A lone tryptophan lay among the strand residues of the binding site on the target, an Ecp2 effector protein-like domain-containing protein from Xylariales. The site also took in a strand edge, a helix bearing small side chains, and several loops.

The target sequence was: MYYPNILITLLSSLIYLSLCHAQNNCYGNKSIAGYCTPLTYTDTTSDFSAPPTTSDCQAACAGVNEDAGDWLVDFSTDANGANHSILLYPCGFAVARGEDTPSDARFSLANQDILDLYDESLNRFAGLHDGGVSAEGTMQCGDFEIKWYIQDLSI

The starting design, a 63-residue minibinder, was: SADEIYDEMMEYIDRYDELLDRGDPEDEEEMEELQKKIKKLAVEYYKASGDPFFVIIRNPPSR

The two are predicted to dock like this:
């Protein structure tokens, strides 16, 4: 076995690892129309001493891609002021009633609705904080304005 | 193991949901402790499995 074959194999492995790191799990399928339209995005990264990393949020997006079906949110089963924490860690996702949203509001989330919020939040805010990112905002889901949160929800 | 952590989380989630459905104010302290345990185990589950854990927890936003 001679030295050039080992070098070629090592270089090929490094190239594949770089390509895997560049994968955007939060892209999903942008042709899919979900149930919700984003309205606002707020950078909340500085509110946390240890915000999620961009890698943490890519892992969360990979998990969303692997989960089949839509999410049904039904606030009638929740206490007032409660949210629905769908993913807790490392880069969690939750939704809550908006200001004028009925206490018994009920709506669906597609996986692509969630992925779009992650993707845009990373695009807007991840470069501003040395690799940390947290965000929140509002979206319109059918008749309802809904609050959403992307943050470490284990704290 | 990750499977043991998952089973323990589901046990606490089931207990939490039971207490929430009863709506007894005297259960509030137990429910807060269950939330803390679930949140801690979610971190341990990710570290052990590499997979995020999907759960619905009905709690106020943290901020």
């Amino acid at each position: 076995m001679y030295y050039p074959n080992i070098l070629i194999t090592l270089l090929s492995s490094l190239i594949y690892l770089s390509l895997c790191h560049a994968q955007n799990n939060c892209y999903g399928n942008k042709s899919i129309a979900g149930y919700c339209t984003p309205l606002t995005y707020t950078d909340t990264t500085s509110d946390f001493s240890a915000p999620p990393t961009t890698s943490d949020c890519q892992a969360a997006c990979a998990g969303v891609n692997e989960d089949a079906g839509d999410w049904l949110v039904d606030f009638s089963t929740d206490a007032n002021g409660a949210n629905h924490s769908i993913l807790l860690y490392p880069c969690g996702f939750a939704v809550a009633r908006g200001e004028d949203t009925p206490s018994d509001a009920r709506f669906s989330l597609a996986n692509q609705d969630i992925l779009d919020l992650y993707d845009e939040s990373l695009n807007r805010f991840a470069g501003l904080h040395d690799g940390g990112v947290s965000a929140e905002g509002t979206m319109q889901c059918g008749d309802f304005e809904i609050k959403w949160y992307i943050q470490d929800l284990s704290i | 193991s990750a499977d043991e952590i998952y089973d323990e989380m589901m046990e606490y989630i089931d207990r939490y949901d039971e207490l929430l459905d009863r709506g007894d104010p005297e259960d509030e302290e137990e429910m807060e402790e269950l939330q803390k345990k679930i949140k801690k185990l979610a971190v341990e589950y990710y570290k052990a499995s590499g997979d995020p854990f999907f759960v619905i927890i009905r709690n106020p936003p943290s901020r």

All structures and changes in binding described here were predicted by computation, and none was observed experimentally. Each trial was compared with the baseline, the best design up to that point.

The first trial set binder Phe53→Trp against the baseline, and the predicted advantage went to the baseline. Phe53, in the binder's C-terminal loop, had only grazed target residues Ile86 to Tyr89. With tryptophan, the binder could not be placed reliably, perhaps because the loop had no room for a larger ring.

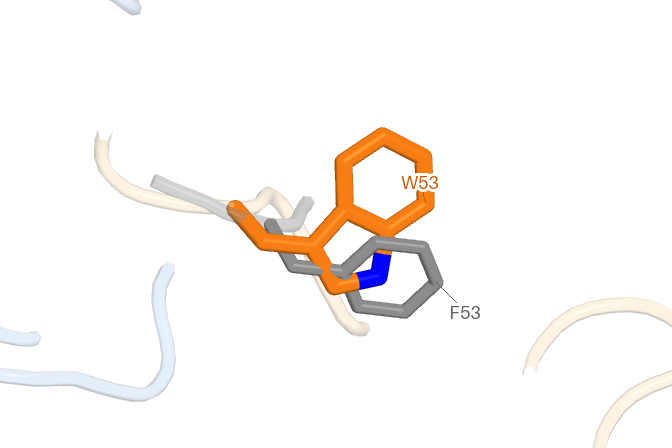
Binder Phe53→Trp, with the old side chain gray and the new one orange; target residues, blue in close-ups, are here too distant to be drawn. Only one of the repeated predictions is pictured each time, with dashes for its possible hydrogen bonds; the text counts only contacts that most of the models share.

With Tyr46→His, in the binder's second helix, predicted affinity fell. Tyrosine had rested against target Ala59, Tyr89 and Pro90, whereas the variant gave no dependable pose. The smaller, more polar histidine probably covered this nonpolar patch less well.

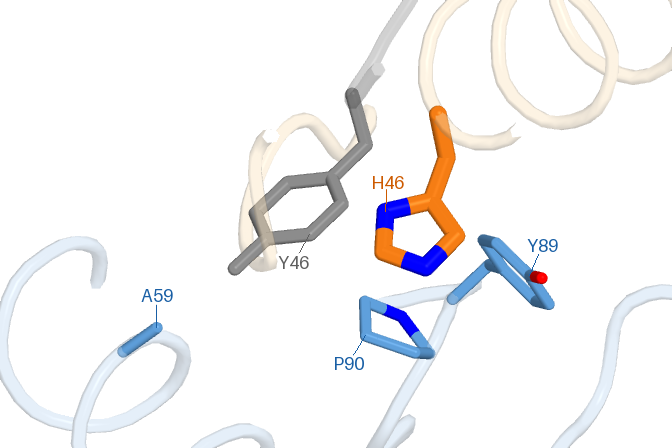
Binder Tyr46→His beside target Ala59, Tyr89 and Pro90.

In silico, the binder swaps Ile13→Leu, Val43→Pro and Ile56→Asn together raised affinity, and they were carried forward. Position 13, in the first helix, made no lasting target contact either way. Pro43, in the second, kept valine's contact with target Tyr89 and added Ser154. Loop residue 56 left target His84 to pack on Ile86 and hydrogen-bond to the Leu72 backbone. The binder shifted, and its Ile57 lost a backbone hydrogen bond to target Ser85. No single swap could be credited.

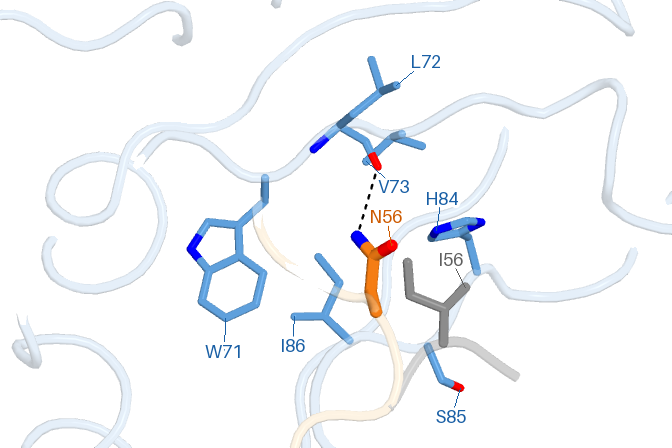
Binder Ile56→Asn among target Trp71, Leu72, His84 and Ile86.

For binder Pro43→Ser, the computed call was far worse. Proline had lain against target Tyr89 and Ser154, and serine left the pose uncertain. Since valine and proline both packed on that tyrosine, the position seemed to need a nonpolar side chain.

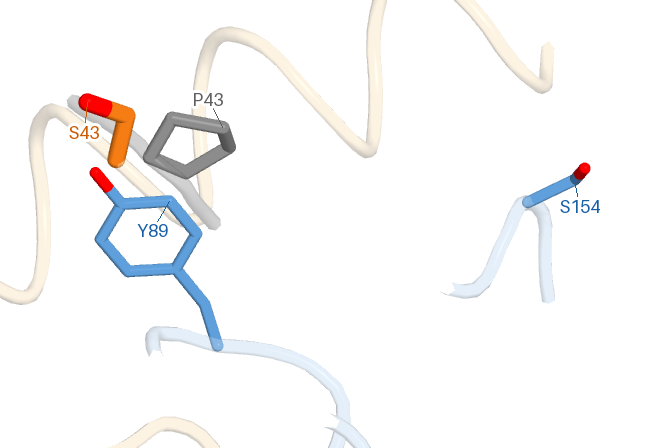
Binder Pro43→Ser beside target Tyr89 and Ser154.

When binder Pro43→Val, Asp51→Lys, Phe54→Leu and Ile57→Leu were jointly set against the baseline, the predicted advantage went to the variant, which replaced it. The restored valine kept the contact with target Tyr89. Lysine scarcely reached target Glu66, but removed a negative charge that had presumably repelled it. In the shifted pose, binder Leu54 retained target Gly63, Trp71 and Leu87, trading Val64 and Ile86 for Asp67, while binder Leu57 recovered the backbone bond to target Ser85. These contributions could not be separated.

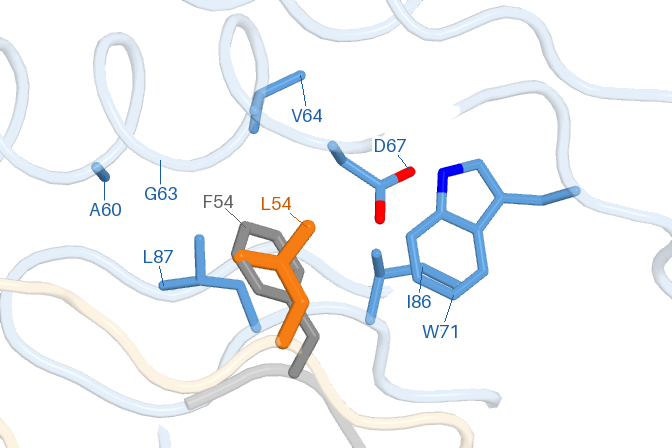
Binder Phe54→Leu among target Gly63, Val64, Asp67, Trp71, Ile86 and Leu87.

With binder Leu57→Arg, modelled affinity fell sharply. The backbone bond to target Ser85 disappeared, and arginine found no stable partner. The binder moved toward target Asp152 and Ile155, giving up packing on Gly63, Leu88 and Ser154. A long, charged side chain apparently unsettled the pairing along the strand edge.

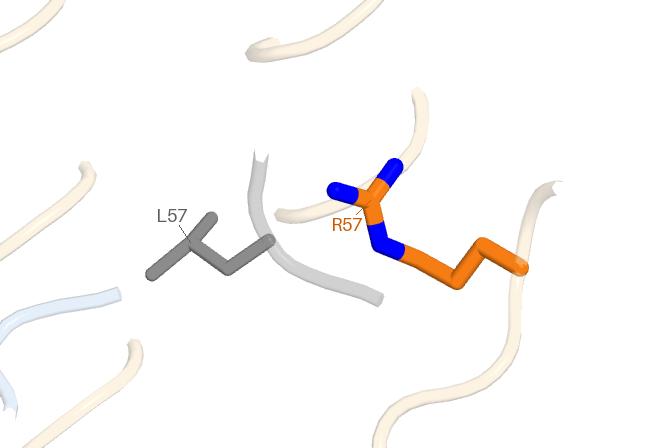
Binder Leu57→Arg, with the old binder overlaid on the new pose and no target residue near enough to draw.

In silico, Lys39→His in the binder's second helix lowered affinity. Histidine kept the packing on target Ser154 and added a hydrogen bond to its backbone, while binder Asn59 gained a backbone bond to target Asn83. These added contacts did not explain the loss.

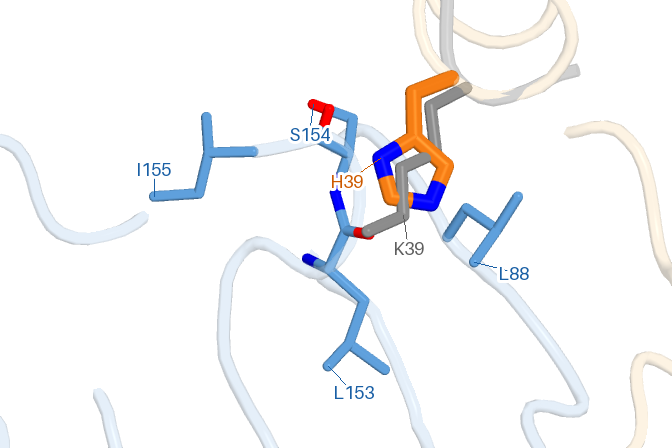
Binder Lys39→His near target Leu88, Leu153, Ser154 and Ile155.

For binder Phe53→Val, the computed call was better, and the swap was kept. Like phenylalanine, valine merely brushed target Ile86 and Leu87, with a further light touch on Leu88. Taken with the tryptophan result, this suggested that aromatic bulk was a burden at this marginal position.

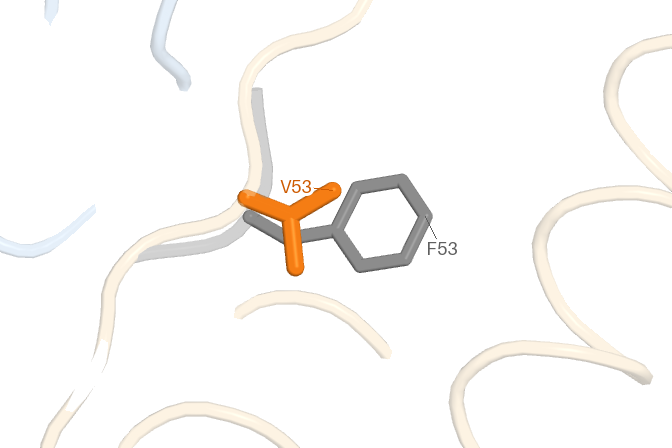
Binder Phe53→Val, with no target residue near enough to draw.

Between binder Leu57→Gln and the baseline, predicted binding favored the baseline. Leucine had paired with the backbone of target Ser85 and, in this baseline, packed on Leu88; glutamine only skimmed target Trp71. The pose moved, drawing binder Leu54 off target Val64 and Asp67. As with arginine, a polar side chain seemed unable to hold this stretch against the strand.

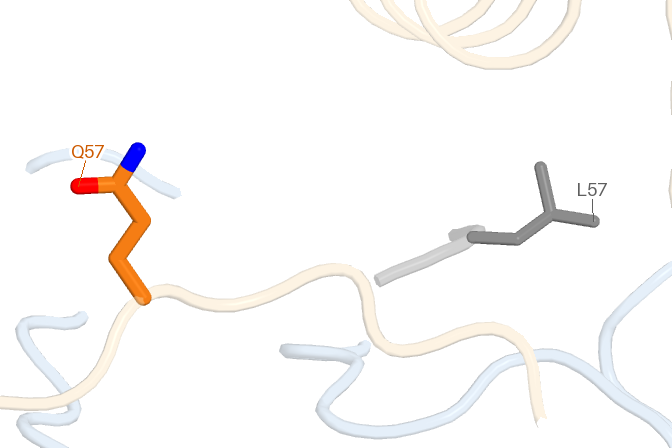
Binder Leu57→Gln, with the old binder overlaid on the new pose and no target residue near enough to draw.

With binder Val53→Met, predicted affinity stayed about where it was, so valine remained. Both residues made only glancing contact with target Ile86 and Leu87. The tolerance of flexible methionine fitted the idea that rigid rings, more than length, were the difficulty here.

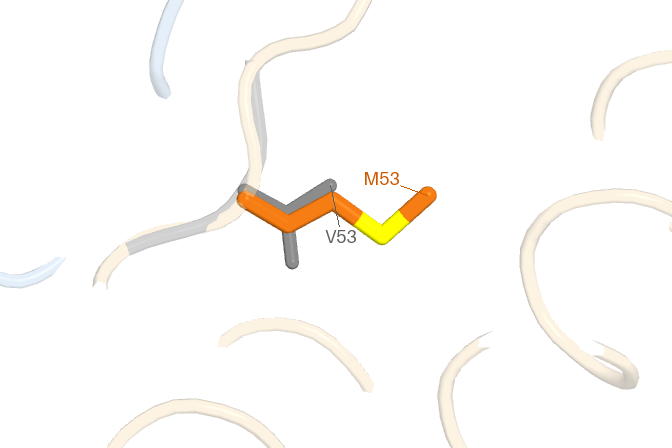
Binder Val53→Met, with no target residue near enough to draw.

In silico, binder Lys39→Gly, Lys51→Asn, Leu54→Ile and Asn56→Lys together lowered affinity greatly. Glycine lost a hydrogen bond to target Ile155 and most contact with Ser154, and asparagine lost a faint contact with target Glu66. Leucine had filled the target pocket formed by Gly63, Val64, Asp67, Trp71, Ile86 and Leu87, but in the shifted pose isoleucine met only target Ala59. Binder residue 56 exchanged its bond to target His84 for one to the Gly63 backbone, a salt bridge with Asp67 and packing on Leu87. Losing leucine's fit was a plausible cause, though not an isolated one.

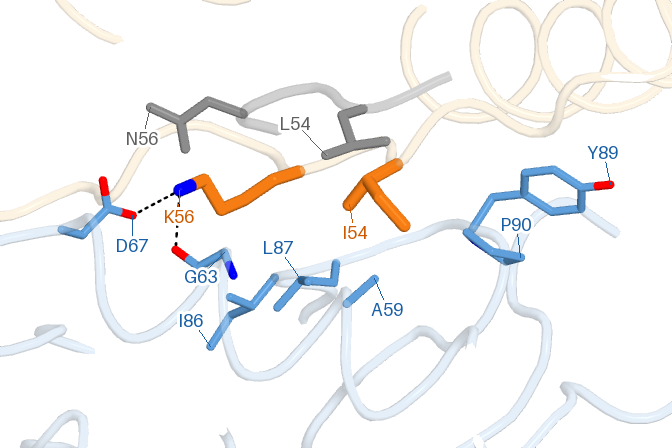
Binder Leu54→Ile and Asn56→Lys near target Ala59, Gly63, Asp67 and Leu87, with the old binder overlaid on the new pose.

For binder Ile38→Trp, Pro52→Leu and Arg58→Tyr, the computed call was far worse. Tryptophan, in the second helix, packed on target Leu88, which isoleucine had hardly reached. In the loop, leucine kept target Leu87 but traded Gly63 for Ala60 and Pro90, and tyrosine left target Thr77 and His84 for Asp78 and Ala82. Binder Leu54 and Val55 lost contact with target Gly63 and Leu88, respectively. Added bulk, the loss of proline's rigidity or the loss of arginine's hydrogen bond might each have contributed.

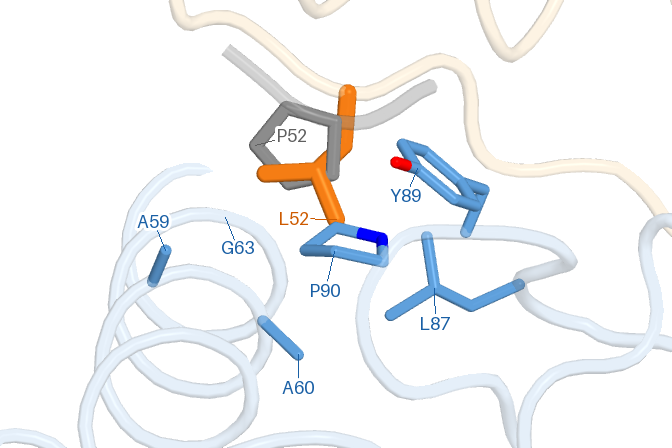
Binder Pro52→Leu among target Ala60, Gly63, Leu87 and Pro90.

Binder Asn56→Ser against the baseline was a predicted tie, and asparagine stayed. Both small polar residues hydrogen-bonded to target His84, which probably made them interchangeable.

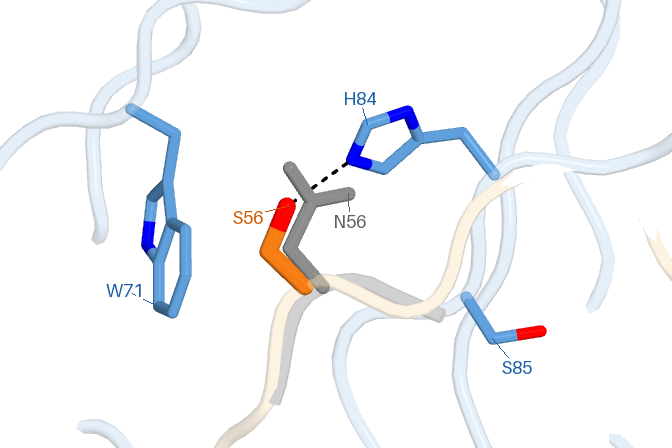
Binder Asn56→Ser beside target Trp71, His84 and Ser85.

With binder Leu54→Trp, expected affinity dropped steeply. Tryptophan kept most of leucine's pocket contacts, reached target Ile114 and hydrogen-bonded to the Gly63 backbone, but lost Leu87. The pocket had housed phenylalanine and leucine, so the double ring may have been too large to sit without strain.

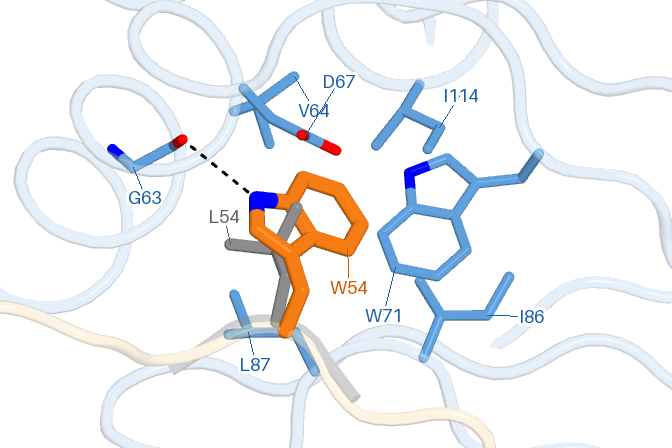
Binder Leu54→Trp among target Gly63, Trp71, Leu87 and Ile114.

In silico, Pro61→Asn near the binder's C-terminus raised affinity, and it entered the baseline. Proline had packed on target Ala79 and Gly81, whereas asparagine only grazed Ala79 and Ala82. However, binder Asn59 gained a backbone bond to target Ala79 and packing on Ala82, suggesting that a freer tail let this neighbor settle.

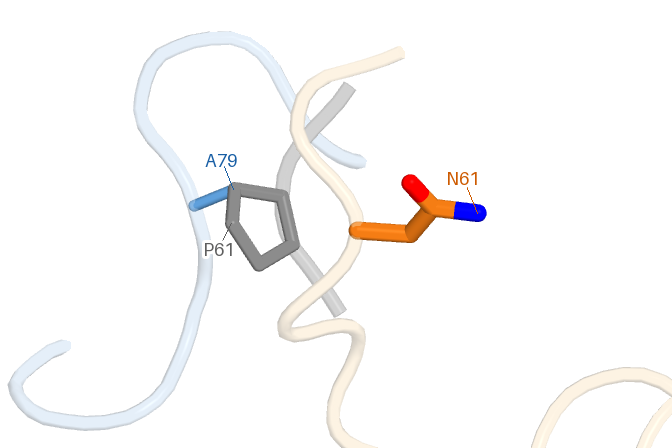
Binder Pro61→Asn near target Ala79, with the old binder overlaid on the new pose.

For binder Arg58→Leu, the computed call was worse. Arginine's hydrogen bond to target Thr77 gave way to faint contacts with Asn83 and His84. Binder Asn59 exchanged its bonds to target Asp78 and Ala79 for one to Asn83. The long polar side chain had probably tethered the tail to this target loop.

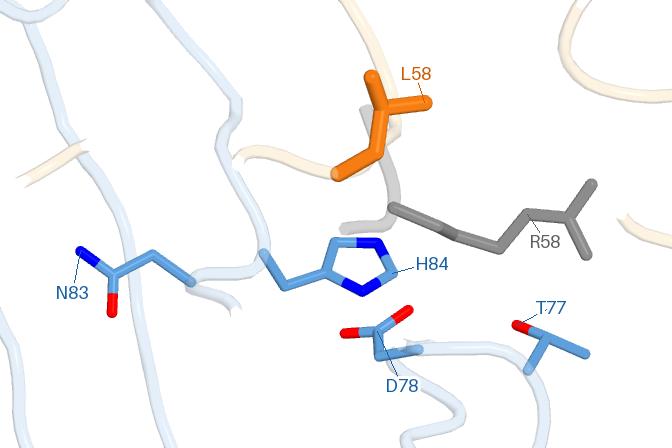
Binder Arg58→Leu near target Thr77, Asp78, Asn83 and His84.

The best design overall carried Ile13→Leu, Asp51→Lys, Phe53→Val, Phe54→Leu, Ile56→Asn, Ile57→Leu and Pro61→Asn. It was predicted to bind far better than the start, with a confidently modelled interface.

Its sequence was: SADEIYDEMMEYLDRYDELLDRGDPEDEEEMEELQKKIKKLAVEYYKASGKPVLVNLRNPNSR

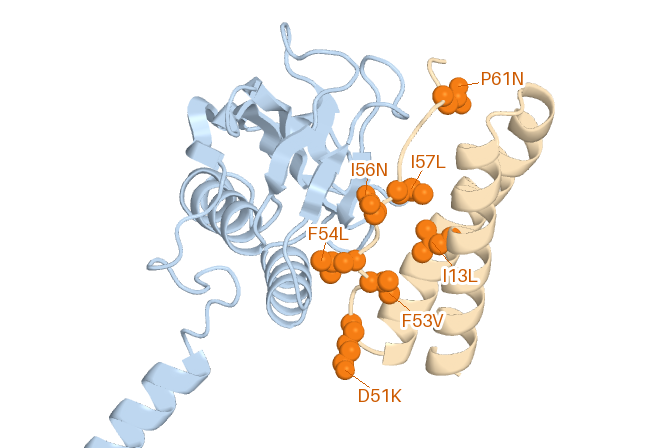
The final complex, with the target pale blue, the binder pale orange and the side chains that differ from the start as orange spheres.

Overall, the predictions favored a binder that laid a loop along the target's strand edge, with binder Val55 and Leu57 pairing with the backbones of target Ile86 and Ser85 and packing on Leu88. They favored leucine at binder position 54, in the pocket beside target Trp71, with binder Pro52 packed nearby. On the second helix, binder Ala42, a nonpolar residue at 43 and Tyr46 covered target Leu88 to Pro90, and lysine was preferred to histidine at binder position 39. The binder's tail did best with a small hydrogen-bonding residue at 56, arginine at 58, and asparagine rather than proline at 61, with Asn59 against the target loop. The binder residues to avoid, by these predictions, were aromatics at 53, tryptophan at 54, serine at 43, histidine at 46, and polar or charged side chains at 57.